The starting design was a 68-residue helical minibinder modelled against an L,D-transpeptidase catalytic domain-containing protein from an unclassified Cyanobium.

Target sequence: MVLDRSRRLLTVFENGRPLRRFPVAVGMPGWETPVGTFRVLEKTINPVWEHPQKGTHTPSGPANPLGSRWIGFHQDCQGRRGWDGEQMLDIKGCVVTGFHGTPYSWTVGRALSHGCVRLHDEDVREVFELVSLGTPVTVLP

Starting binder: QKITPEEFADVIVEEPFPPKGAYEAVKYQLSFIPKELAIEVLKVLIRDTNSPALKRVYKKLLKELENQ

The binder's first helix lay across target Trp49, Tyr104 and Trp106. In the following loop, Glu14 formed a salt bridge with target Arg118, and Glu15 hydrogen-bonded to the backbone of target His114 and Cys116. Helix 2 covered target Met28, Pro29, Trp31 and Leu112, while helices 3 and 4 and their connecting loop gathered around target Gln53 and Lys54.

All structures and binding effects here came from computation, and none was measured. Each mutant was made from, and compared with, the incumbent, meaning the best binder up to that point.

## Mutant 1: Pro18Tyr

Pro18Tyr was predicted to be harmful. The loop proline had only grazed target Trp31, and the mutant could not be placed with confidence. Proline restricts the backbone, so its value may have lain in shaping the loop.

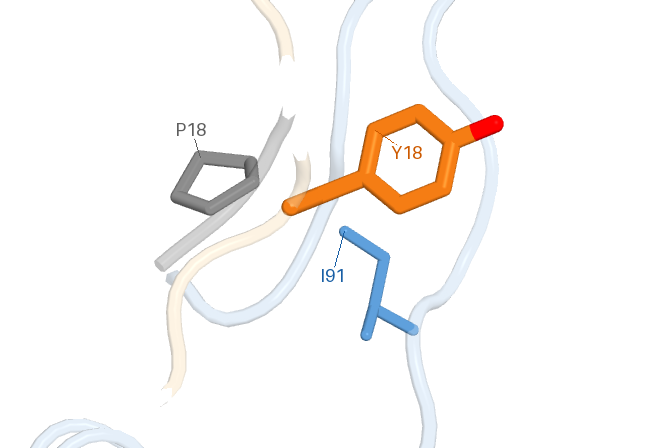
Pro18Tyr near target Ile91, with the old side chain gray, the new one orange and target residues blue. Throughout, dashed lines are the polar contacts of just the one model drawn; the text counts only contacts that most of the models share.

## Mutant 2: Asp10Glu, Pro16Lys, Phe17Met

Together, Asp10Glu, Pro16Lys and Phe17Met were predicted to weaken binding. The original residues had rested on the target's rings: Asp10 on Trp49, Pro16 on Pro52, and Phe17 on Trp31 and His114. No reliable pose emerged, perhaps because flexible chains replaced two rigid rings in the loop.

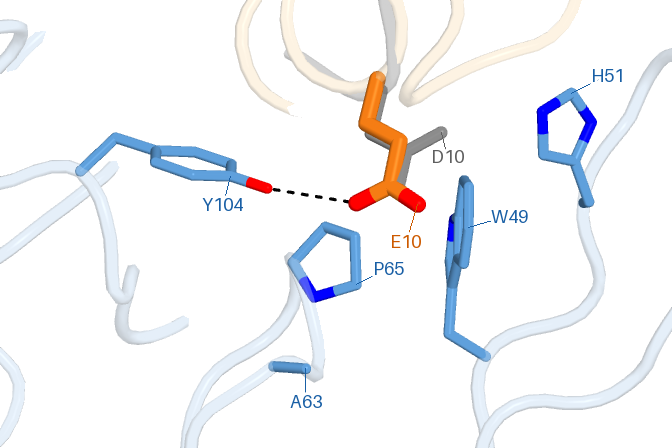
Asp10Glu with target Trp49, His51, Ala63, Pro65 and Tyr104.

## Mutant 3: Asn50Lys, Leu54Glu

The pairing of Asn50Lys with Leu54Glu was predicted to be deleterious. Asn50 had hydrogen-bonded to the backbone of target Gln53, and Leu54 had leaned against that same residue. The mutant's placement was uncertain, but two new charges may have suited this neutral contact poorly.

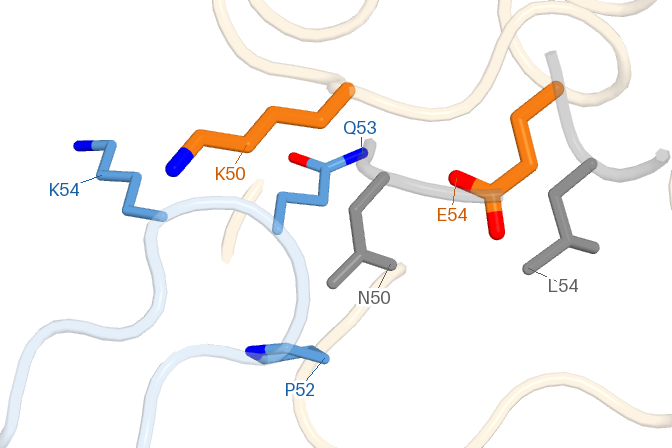
Asn50Lys and Leu54Glu beside target Pro52, Gln53 and Lys54.

## Mutant 4: Val26Glu

With Val26Glu, the binder was predicted to bind more weakly. Val26, in helix 2, had no consistent target contact and the mutant had no dependable pose, so contacts did not explain the loss. A charge here may have disturbed the binder's own packing.

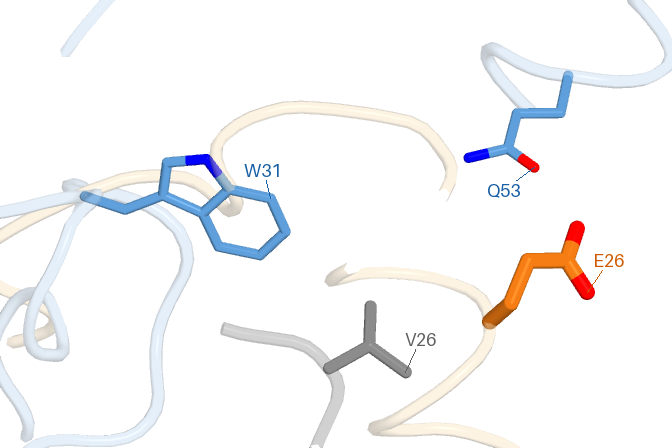
Val26Glu laid onto the earlier design's pose, with target Trp31 and Gln53.

## Mutant 5: Thr49Asn

Thr49Asn was predicted to be harmful. The loop threonine had both touched and hydrogen-bonded to target Gln53. Asparagine is also polar, but its different reach and shape may not have preserved that fit; its position remained unresolved.

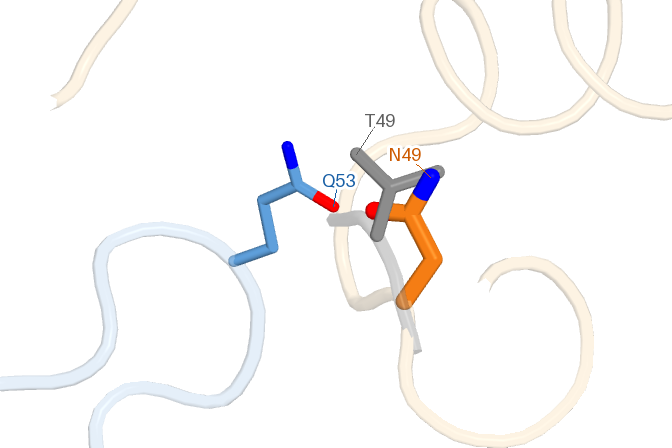
Thr49Asn next to target Gln53.

## Mutant 6: Asp10Leu, Glu15Ala, Ala22Tyr

A mutant combining Asp10Leu, Glu15Ala and Ala22Tyr was predicted to bind more weakly. Asp10 had lain on target Trp49, and Ala22 had brushed target Trp31. Alanine cannot reproduce Glu15's side-chain hydrogen bonds to the backbone of target His114 and Cys116, a plausible cost, though three changes and no trustworthy pose left the cause open.

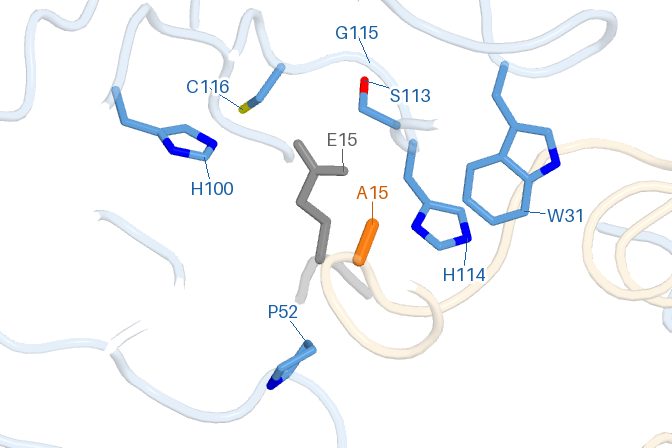
Glu15Ala with target His100, Ser113, His114, Gly115 and Cys116.

## Mutant 7: Val13Leu, Ala25Gly

Val13Leu plus Ala25Gly was predicted to be deleterious. Val13 had nestled among target Trp49, His51, Pro52 and Gln53, and Ala25 against target Met28 and Trp31. The new complex was poorly defined. Leucine might have crowded the first site, or glycine might have loosened helix 2.

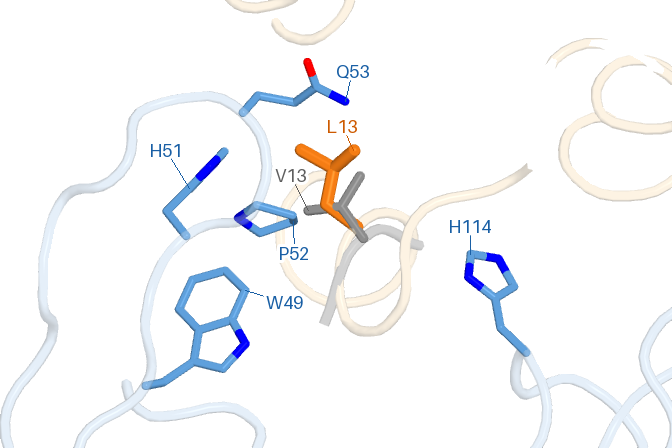
Val13Leu among target Trp49, His51, Pro52, Gln53 and His114.

## Mutant 8: Glu24Tyr, Leu54Phe

Glu24Tyr and Leu54Phe together were predicted to be strongly beneficial. Glu24 had made no lasting contact, whereas Tyr24 reached from helix 2 to target Trp31, Trp83, Asp84 and Gly85 and hydrogen-bonded to the backbone of target Pro29. An aromatic ring with a polar tip seemed well suited to this tryptophan-rich patch. Phe54 kept leucine's contact with target Gln53.

Elsewhere, Pro18 gained target Ile91, while a few contacts with target Arg118 and Gln53 disappeared. This mutant became the incumbent.

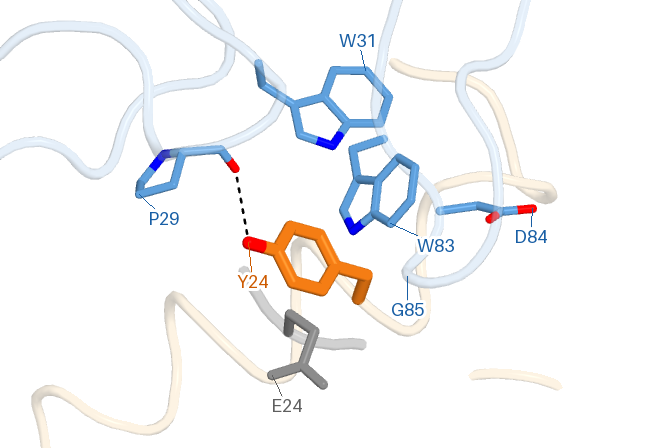
Glu24Tyr with target Pro29, Trp31, Trp83, Asp84 and Gly85.

## Mutant 9: Ile3Leu, Gln29Asp

Ile3Leu with Gln29Asp was predicted to bind far more weakly. Ile3 had sat against target Tyr104 and Trp106, while Gln29 had touched target Met28 and hydrogen-bonded to the backbone of target Leu112. No convincing pose was found. Aspartate is shorter than glutamine and lacks its donor group, which could have cost that bond.

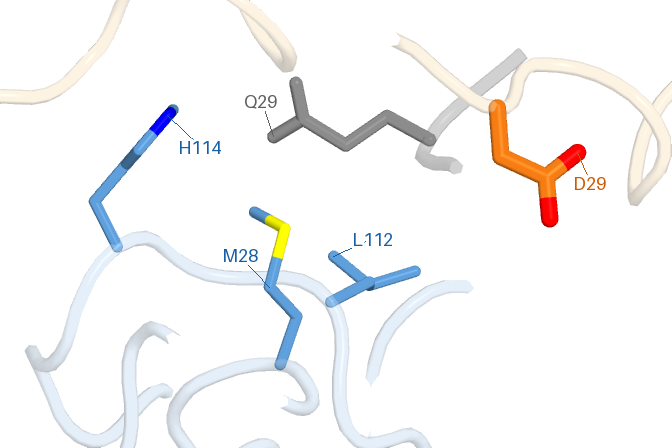
Gln29Asp laid onto the earlier design's pose, with target Met28, Leu112 and His114.

## Mutant 10: Glu15Arg, Lys20Ser, Tyr28Gln

The trio Glu15Arg, Lys20Ser and Tyr28Gln was predicted to be very harmful. Glu15 had bonded to the target backbone from His114 to Cys116, Tyr28 had covered target Met28 and Pro29, and Lys20 had hardly reached target Asp84 and Leu89. With the pose uncertain, reversing the charge at 15 and removing the ring at 28 were both plausible causes.

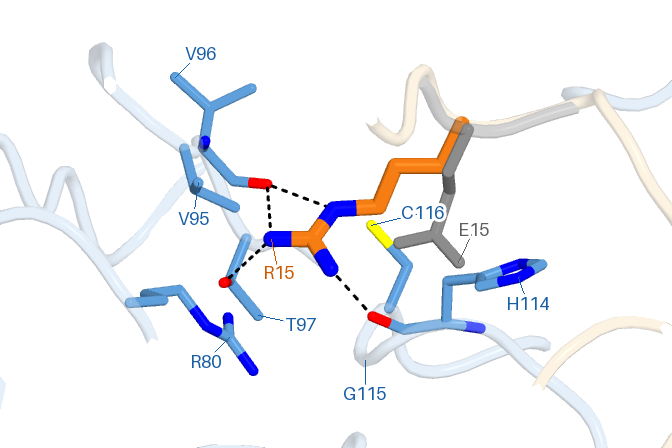
Glu15Arg with target Arg80, Val95, Val96, Thr97, His114, Gly115 and Cys116.

## Mutant 11: Tyr24Ala

On its own, Tyr24Ala was predicted to be deleterious. Alanine kept neither the hydrogen bond to target Pro29 nor the packing on target Trp31, Trp83, Asp84 and Gly85. This isolated the tyrosine as a contributor, although it did not show whether Phe54 also helped.

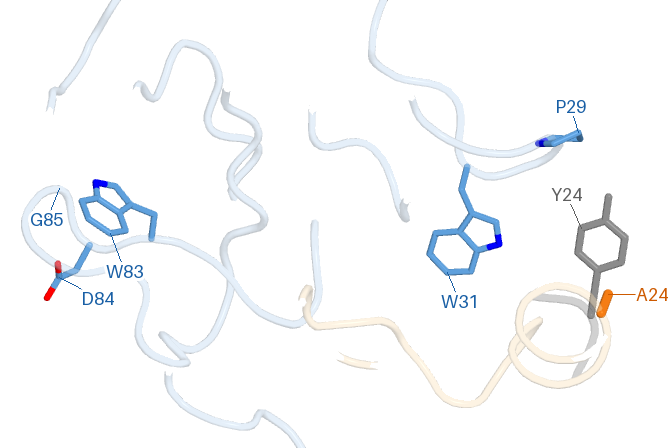
Tyr24Ala facing target Pro29, Trp31, Trp83, Asp84 and Gly85.

## Mutant 12: Glu7Arg, Ala25Gln

Binding was predicted to be much weaker with Glu7Arg and Ala25Gln. Glu7 had rested on target Tyr104, and Ala25 on target Met28 and Trp31. The mutant settled into no clear pose. Glutamine may have been too large for alanine's space, though the arginine could also have been responsible.

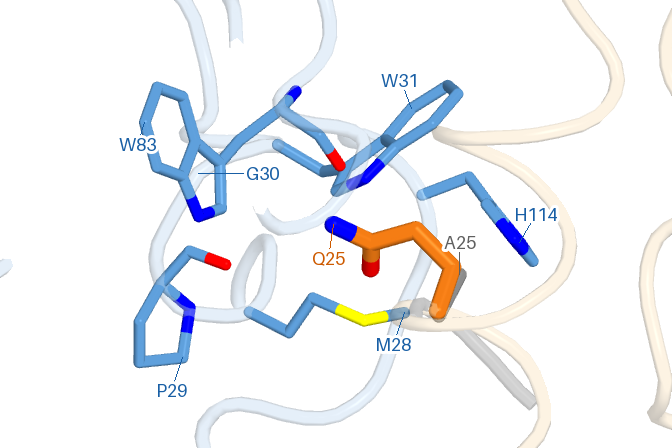
Ala25Gln laid onto the earlier design's pose, with target Met28, Pro29, Trp31, Trp83 and His114.

## Mutant 13: Lys20Glu, Tyr24Pro

Lys20Glu alongside Tyr24Pro was predicted to be harmful. Glu20 only skimmed target Leu89, much as lysine had. Of tyrosine's partners, Pro24 retained just target Asp84, and proline can also distort a helix. The lost tyrosine was the likelier cause, given the alanine result.

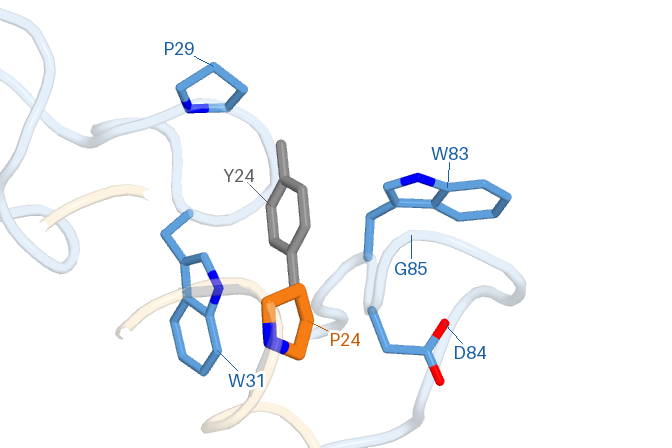
Tyr24Pro with target Pro29, Trp31, Trp83, Asp84 and Gly85.

## Mutant 14: Asp10Asn, Lys20Glu, Ala25Ser

Combining Asp10Asn, Lys20Glu and Ala25Ser was predicted to be helpful. Asn10 kept target Trp49 and added target Pro65, while Glu20 remained marginal beside target Asp84 and Leu89. Ser25 retained alanine's packing and gained a hydrogen bond to target His114, suggesting room for a small polar group. Glu15 lost its bond to target Gly115. No mutation could be credited alone, and all three entered the incumbent.

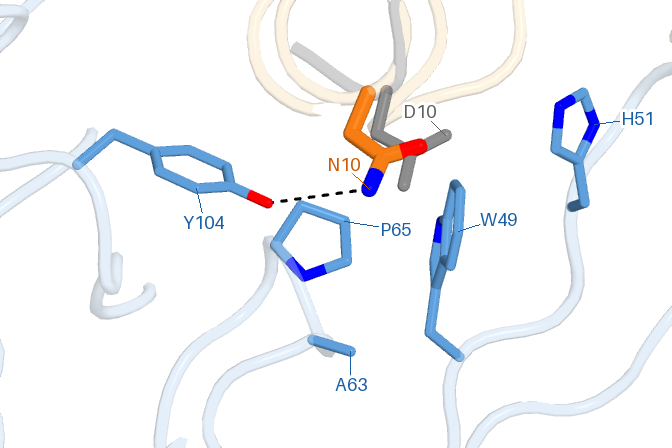
Asp10Asn with target Trp49, His51, Ala63, Pro65 and Tyr104.

## Mutant 15: Glu7Val

The Glu7Val mutant was predicted to bind much more tightly. Glutamate had touched only target Tyr104, but valine fitted against target Ala63 and Pro103 as well. A compact hydrophobic group probably suited this largely nonpolar patch of the target better than a charge.

The binder's Gln1 also came onto target Tyr104 and hydrogen-bonded to the backbone of target Pro103 and Ser105, while Val11 lost target Thr107. Val7 was carried forward.

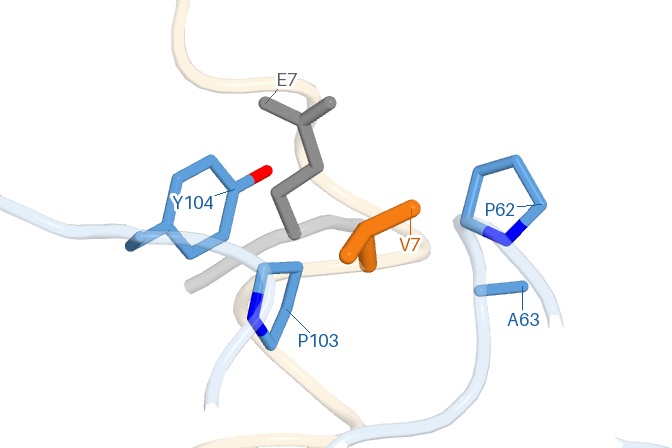
Glu7Val with target Pro62, Ala63, Pro103 and Tyr104.

## Mutant 16: Asn10Gln, Phe32Pro

Asn10Gln and Phe32Pro were jointly predicted to be highly deleterious. Gln10 kept asparagine's contacts, including a bond to the backbone of target Ala63, and added a hydrogen bond to target Tyr104. Pro32, however, gave up phenylalanine's packing on target Trp106, Arg110 and Leu112, making it the likelier cause. Binder residues 4, 7 and 8 also lost contacts, while Pro16 gained one.

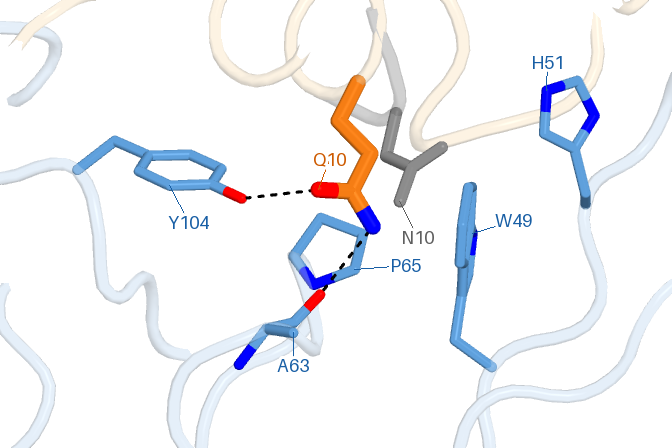
Asn10Gln with target Trp49, His51, Ala63, Pro65 and Tyr104.

## Mutant 17: Tyr58Met

A large loss of binding was predicted for Tyr58Met. Tyrosine, in helix 4, had touched and hydrogen-bonded to target Gln53; methionine, lacking the ring and hydroxyl, held no contact. Tyr24 and Tyr28 also lost their hold on target Pro29, and Tyr24 on target Trp31, suggesting that Tyr58 helped seat the whole binder.

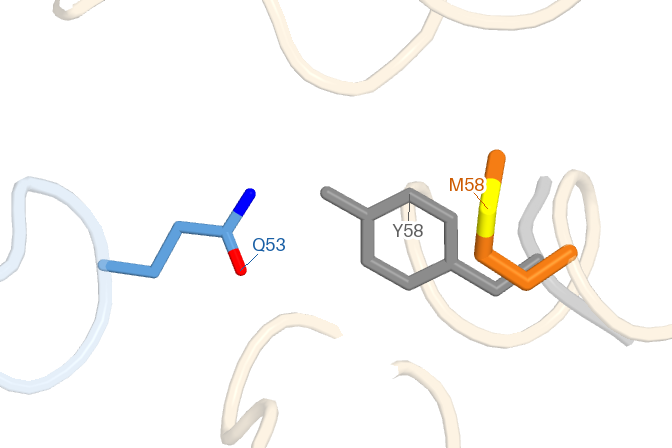
Tyr58Met beside target Gln53.

## Mutant 18: Glu20Tyr

Glu20Tyr was predicted to be harmful. In the incumbent, Glu20 lay against target Leu89, but tyrosine found no stable partner. Ile12, Pro16 and Asn50 gained contacts, yet Phe17 and Tyr24 both left target Trp31, and Tyr24 lost its bond to target Pro29. The bulky ring may have shifted the start of helix 2.

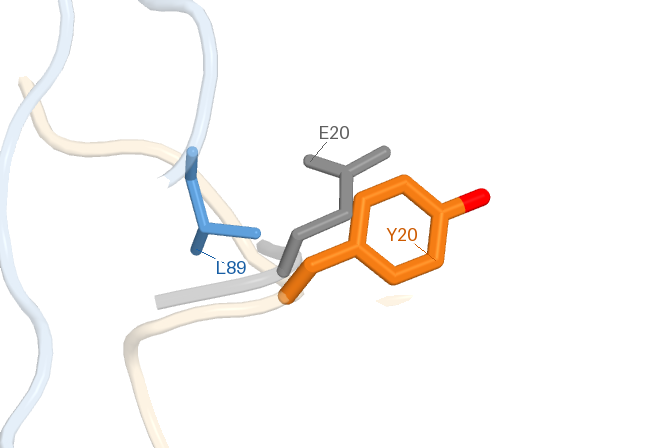
Glu20Tyr near target Leu89.

## The overall best

Mutant 15 finished on top, carrying Glu7Val, Asp10Asn, Lys20Glu, Glu24Tyr, Ala25Ser and Leu54Phe. It had a confidently modelled interface and was predicted to bind far more tightly than the start.

Final binder: QKITPEVFANVIVEEPFPPEGAYYSVKYQLSFIPKELAIEVLKVLIRDTNSPAFKRVYKKLLKELENQ

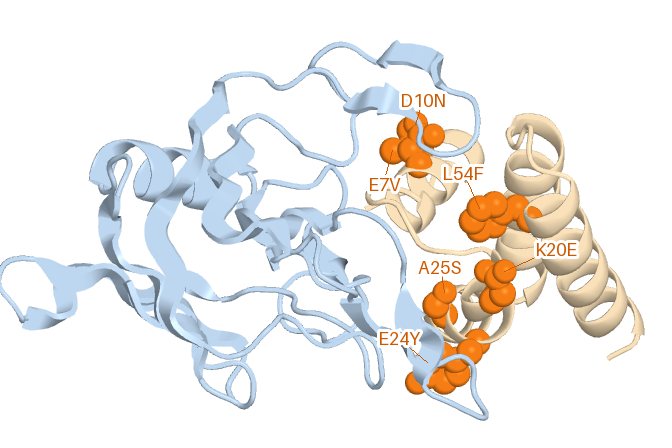
The whole final complex, with the target pale blue, the binder pale orange and side chains that differ from the start as orange spheres.

## What this target wants

The clearest preferences in the predictions were for a compact hydrophobe at binder position 7 against target Ala63, Pro103 and Tyr104, tyrosine at 24 against target Trp31 and Trp83, and tyrosine at 58 bonding to target Gln53. They also favored keeping Pro18, Val26 and Thr49, and glutamate over tyrosine at 20.

Combined mutations gave less direct support for a small residue such as serine at 25, aromatics at 17, 28 and 32, hydrogen-bonding amides at 10, 29 and 50, and glutamate at 15 against the backbone of target His114 and Cys116. Glu14's salt bridge to target Arg118 persisted but was never tested.

The predictions argued against proline at 24 or 32, bulk at 25, a charge at 26, and removing the rings that covered the target's tryptophans.